# Editing a nanobody against demethylmenaquinone methyltransferase

An aspartate on a helix, close to a loop and a strand, marks this site on demethylmenaquinone methyltransferase from Bacteroidota. Every structure and binding outcome here is a prediction, with no measurement behind it.

Target sequence: MKSNTVTPYKNRLSKKEQVAGMFNHIAPRYDFLNHFLSLGIDRVWRRKVVKKLKENPPERMLDVACGTGDLAIATAKRIPDIKIDAVDIAAVMLERAGAKIDRRNLGFNVHLNIGDAEDLQFPDERFNAVTSAFGVRNFEDLEKGLSEMYRVLKKDGSIIILEFSQPRKGLFAMLFKLYFNAILPFIGRVFSGNNRAYAYLPESVNAFPERENFVKLLEQSGFKNSYFKTFTFGVACMYYGKK

Starting nanobody: EVQLVESGGGVVQPGGSLRLSCAASGFNYREIGSYWYRQAAGIERELIASIYSKGPGYYVKSVKGRFTISRDNSENTMYLQMNSLRAEDTGLYYCAKLVIFYDDETGLYKRGKNYWGQGTLVTVSS

Numbering runs sequentially along each chain, without an antibody scheme. Initially, binder CDR2 meets that aspartate, target Asp102, while CDR1 lies against target Leu94 and Glu95 and CDR3 reaches Ala91, Val92 and Ile114. Each variant is made from, and compared with, the incumbent: the best design so far.

## Variant 1: Y52S

Problem: Does Y52S improve or worsen predicted binding?

Solution: It worsens it greatly. Binder Tyr52 rests against target Asp102, Gly107 and Leu112 and hydrogen-bonds to the backbone of Val110 and Leu112. With serine, no reliable pose emerges, perhaps because nothing fills the space the ring leaves.

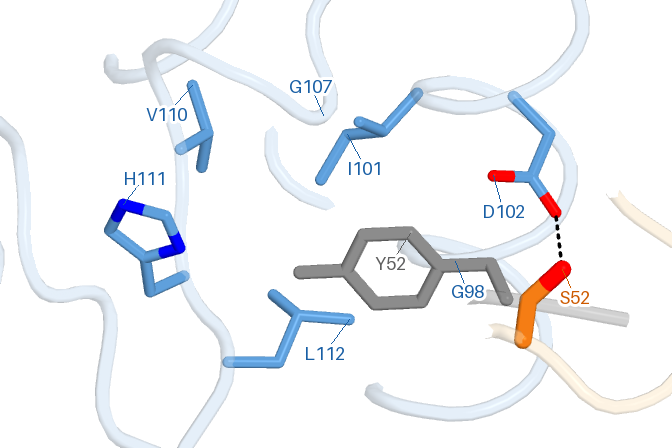
Y52S, with the old side chain gray, the new one orange, and target residues including Asp102, Val110 and Leu112 blue. Each close-up shows one of several predicted models, with close polar atoms joined by dashes; the text counts only contacts that most of the models share.

## Variant 2: G33R

Problem: Is G33R a gain, a loss or a wash?

Solution: A predicted loss. Binder Gly33, in CDR1, has no steady target contact, and arginine leaves the pose uncertain. The long side chain may lack room in these surroundings.

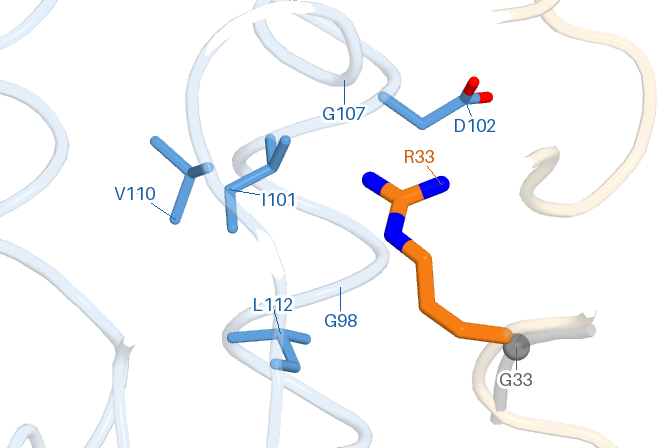
G33R near target Gly98, Ile101 and Asp102.

## Variant 3: K113G

Problem: At a best estimate, does K113G strengthen, weaken or preserve binding?

Solution: It strengthens it, by this prediction, and is carried forward. Either residue at this CDR3 position only grazes target Ile114, and binder Tyr52 loses its hydrogen bond to the target's Leu112 backbone. The contacts do not explain the gain.

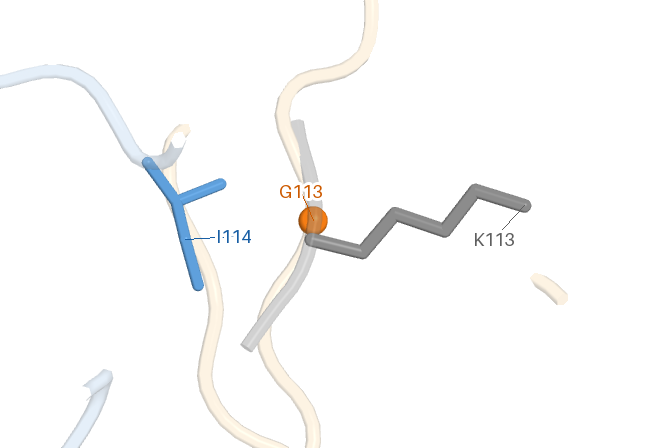
K113G beside target Ile114.

## Variant 4: Y52M/R111H

Problem: After Y52M/R111H, does the binder attach better?

Solution: No, it is predicted to attach less well. Binder Met52 still touches target Asp102 but lacks tyrosine's packing against Gly98 and Leu112 and its bond to the Val110 backbone. Binder His111 loses arginine's faint contact with target Ala91. Binder Tyr109 bonds to target Asn24 and replaces binder Lys110 against target Val92. Losing the ring plausibly matters, but neither edit is isolated.

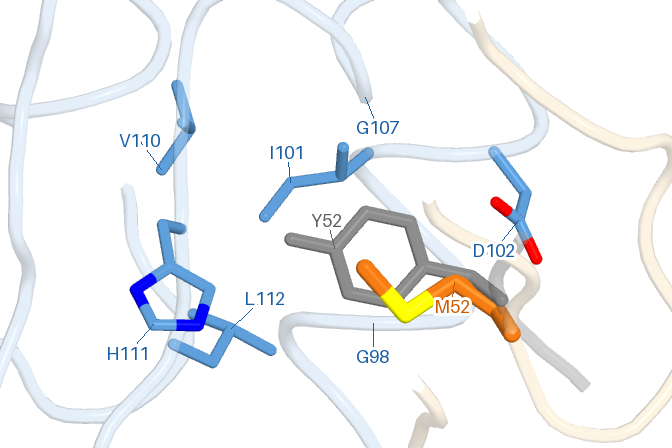
Y52M among target Gly98, Asp102, Val110 and Leu112.

## Variant 5: G33R

Problem: With binder Gly113 in place, is G33R favourable or unfavourable?

Solution: Strongly unfavourable, as modelled. A glycine without a steady partner again becomes an arginine with no dependable pose. The CDR3 edit apparently does nothing to accommodate it.

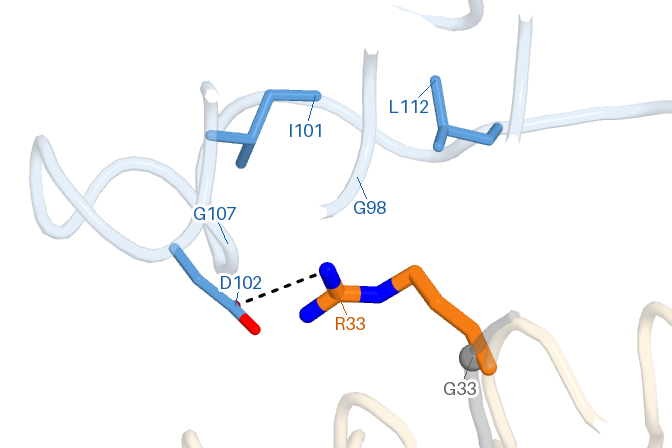
G33R near target Gly98, Asp102 and Leu112.

## Variant 6: Y52S

Problem: Put plainly, does Y52S help or harm this incumbent?

Solution: It badly harms predicted binding. Binder Ser52 hydrogen-bonds to target Asp102, but binder Tyr58 loses its own bond there. Tyr52's packing and its bond to the target's Val110 backbone also go. A small polar contact seems poor compensation for the ring.

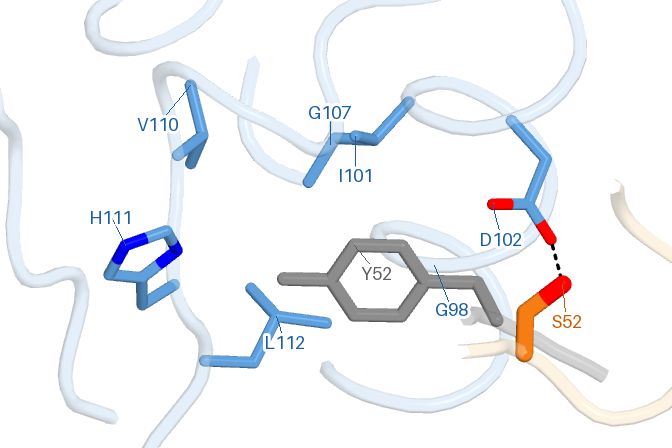
Y52S among target Gly98, Asp102 and Val110.

## Variant 7: P56R

Problem: Does P56R improve or worsen binding?

Solution: It improves predicted binding and joins K113G in the incumbent. In CDR2, binder Pro56 merely brushes target Asp102, whereas Arg56 hydrogen-bonds to Asn105 in the target's loop. Reaching that amide with a long donor probably outweighs the lost packing of binder Tyr52 against target Leu112.

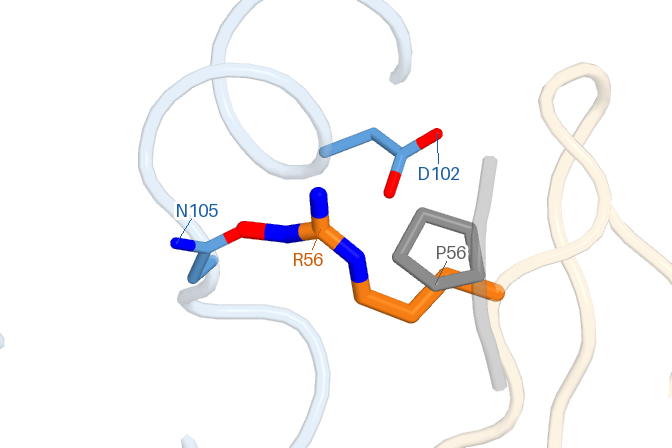
P56R beside target Asp102 and Asn105.

## Variant 8: R111G

Problem: A quick check on R111G: gain, loss or wash?

Solution: A predicted wash, so the incumbent stays. Arginine and glycine at this CDR3 position both just skim target Ala91, suggesting that the side chain contributes little.

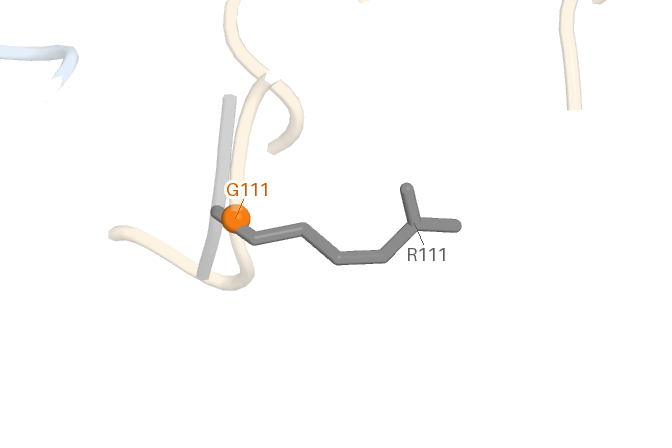
R111G, with no target residue close enough to draw.

## Variant 9: G33R

Problem: With binder Arg56 present, does G33R strengthen, weaken or preserve binding?

Solution: It weakens it sharply, by this prediction. Binder Gly33 has no steady contact to lose, yet Arg33 leaves the complex unresolved. Crowding remains a plausible cause.

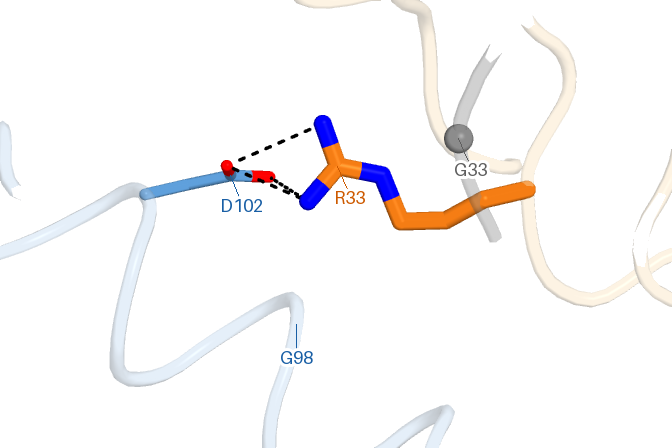
G33R near target Gly98 and Asp102.

## Variant 10: G112M

Problem: Does the binder attach better after G112M?

Solution: No, it is expected to attach far less well. Binder Gly112 lightly touches target Ala91 and Ile114, and methionine yields no trustworthy pose. This part of CDR3 may need glycine's small size or backbone freedom.

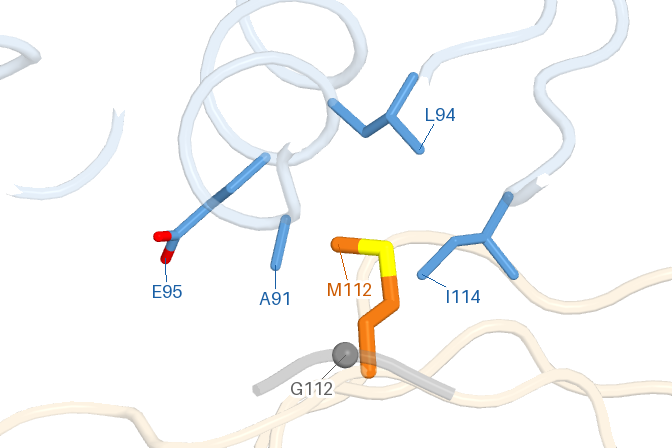
G112M near target Ala91, Leu94 and Ile114.

## Variant 11: I32Y/K54A

Problem: Is I32Y/K54A favourable or unfavourable for binding?

Solution: Very unfavourable, in the prediction. Binder Ile32 nestles against target Leu94 and Glu95, while binder Lys54 hardly reaches target Asp102. The variant cannot be placed with confidence. Tyrosine may be too bulky against the helix, though losing a positive charge near the aspartate could also matter.

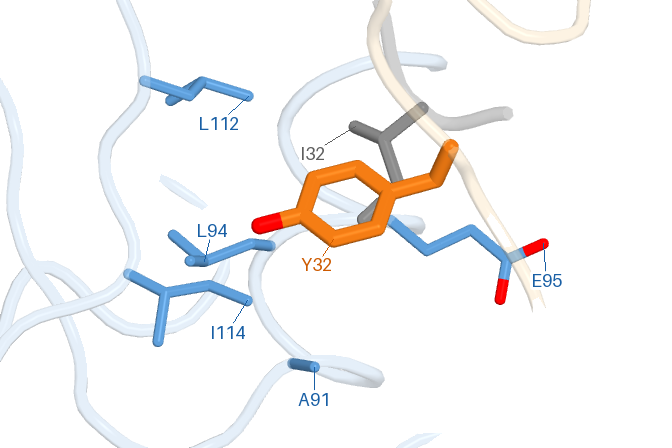
I32Y beside target Ala91, Leu94 and Glu95.

## Variant 12: Y58N/N114R

Problem: Does Y58N/N114R help or harm?

Solution: It harms computed binding severely. Binder Asn58 keeps tyrosine's bond to target Asp102 and adds one to the Gly107 backbone, but gives up packing against Asn105 and Phe108. Binder Arg114 trades asparagine's bond to the target's Ile114 backbone for bonds to His111 and the Leu112 backbone.

Binder Tyr52 gains contacts, but binder Glu44, Arg56 and Ile100 lose their links to target Arg126, Asn105 and Val92, respectively. The new bonds seem to come at the wider interface's expense, and neither edit can be blamed alone.

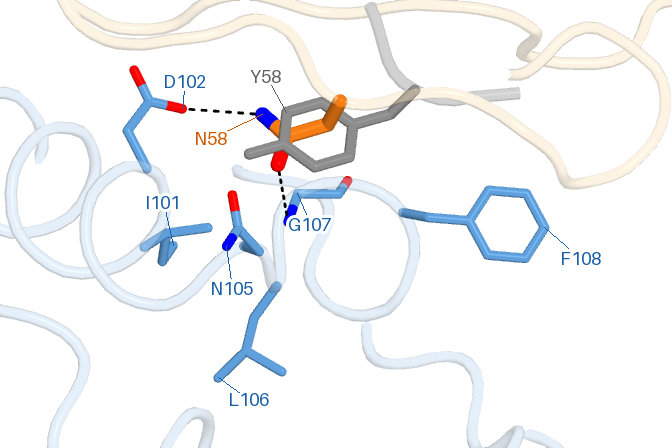
Y58N near target Asp102, Asn105, Gly107 and Phe108.

## Variant 13: G33R/Y52S

Problem: Does G33R/Y52S improve or worsen binding?

Solution: It improves predicted binding, and both edits are carried forward. Where glycine had no steady contact, binder Arg33 forms a salt bridge with target Asp102 and a hydrogen bond to the Gly98 backbone. Binder Tyr52 had covered those same residues; Ser52 only grazes Asp102. Binder Tyr35 and Arg56 gain bonds to the target backbone at Leu112 and Asp102, respectively, and binder Lys61 pairs with target Asp81.

Each edit alone fared worse every time. The likely explanation is that serine makes room for arginine, which fills the gap and complements the aspartate's charge.

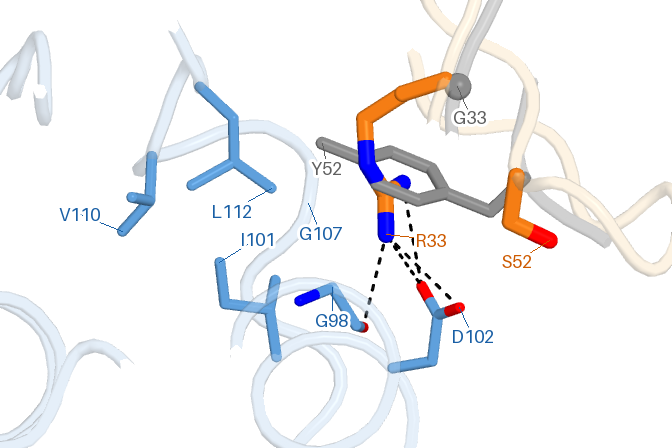
G33R/Y52S near target Gly98, Ile101 and Asp102.

## Variant 14: Y58N

Problem: Is Y58N by itself a gain, a loss or a wash?

Solution: A modelled loss. Binder Tyr58 hydrogen-bonds to target Asp102 and lies across Asp102, Asn105 and Gly107; asparagine retains only the Gly107 contact. Binder Ser52 and Arg56 pick up contacts with the aspartate, apparently too little to replace the ring's reach and surface.

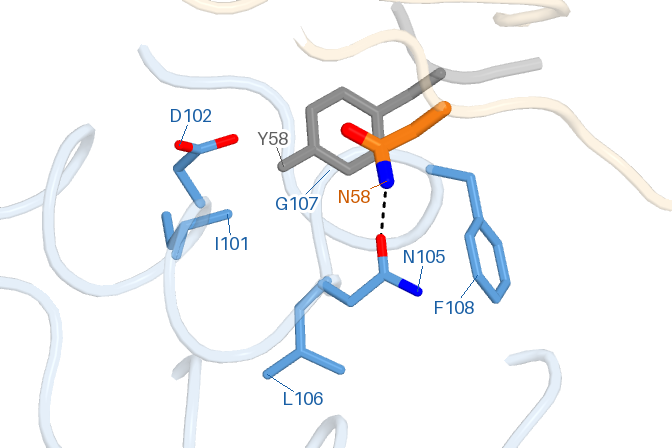
Y58N beside target Asp102, Asn105 and Gly107.

## Variant 15: G113Y

Problem: Would G113Y strengthen, weaken or preserve binding?

Solution: It weakens it greatly, by this prediction. Binder Gly113 scarcely meets target Ile114, and tyrosine gives no reliable pose. Since glycine also outranks lysine here, CDR3 may favor a small or flexible residue.

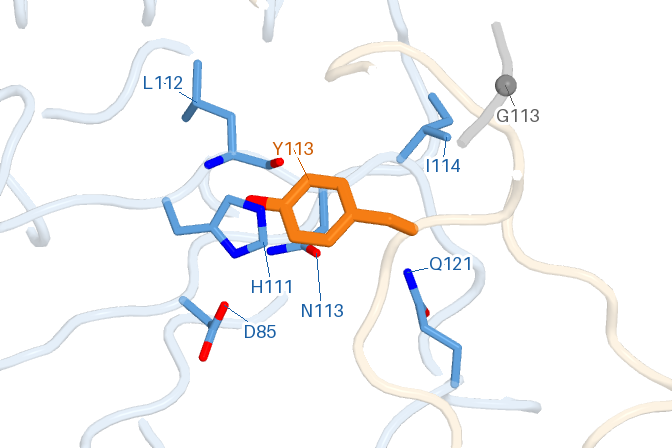
G113Y laid onto the earlier design's pose, near target Asn113, Ile114 and Gln121.

## Variant 16: Y58N/K110R

Problem: After Y58N/K110R, does the binder attach better than before?

Solution: No, its predicted attachment is much poorer. Binder Tyr58's contacts around target Asp102 vanish, as do binder Lys110's backbone bond to target Asn24 and its packing against Val92. Neither replacement finds a steady partner. The pose shifts, parting binder Arg33 from target Gly98 and Asp102 and breaking binder Arg56's bond to target Asn105. Y58N alone costs less, suggesting that K110R adds to the damage.

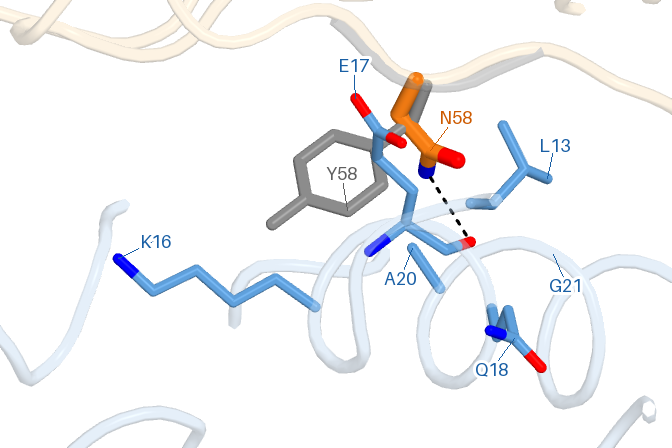
Y58N, with the old binder laid onto the new pose, near target Leu13, Glu17 and Gly21.

## What this target wants from a binder

The best design overall is variant 13, carrying G33R/Y52S/P56R/K113G. It ranks far above the start in predicted binding, and its modelled interface is moderately confident.

Final sequence: EVQLVESGGGVVQPGGSLRLSCAASGFNYREIRSYWYRQAAGIERELIASISSKGRGYYVKSVKGRFTISRDNSENTMYLQMNSLRAEDTGLYYCAKLVIFYDDETGLYKRGGNYWGQGTLVTVSS

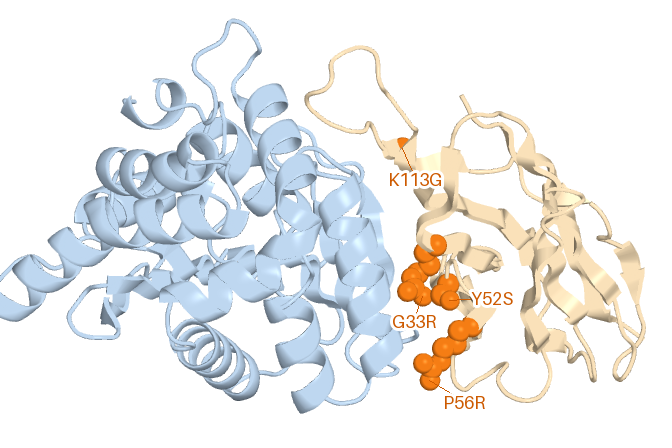
The whole final complex, with the target pale blue, the binder pale orange and side chains that differ from the start as orange spheres.

The predictions favor surrounding target Asp102 and Asn105 with binder Arg33 for a salt bridge, Arg56 for hydrogen bonds and Tyr58 for both a bond and broad packing. Binder positions 33 and 52 work as a pair: arginine pays off only alongside the small serine, and serine only alongside arginine.

Elsewhere, the modelled interface rests on aliphatic binder Ile32, Leu98 and Ile100 against target Ala91, Val92, Leu94, Leu112 and Ile114, and on aromatic binder Tyr35 and Tyr37 at target His111. Binder Asn114 bonds to the target's Ile114 backbone, binder Tyr109 and Lys110 meet target Asn24, and binder Arg30, Glu46 and Lys61 add salt bridges.

The predictions also favor glycine at binder positions 112 and 113, while position 111 tolerates losing its side chain. They disfavor bulk at those glycines, shortening Tyr58 to asparagine, and making either half of G33R/Y52S alone. Edits at binder positions 32, 54, 110 and 114 appear only in losing pairs, so their separate effects are less certain.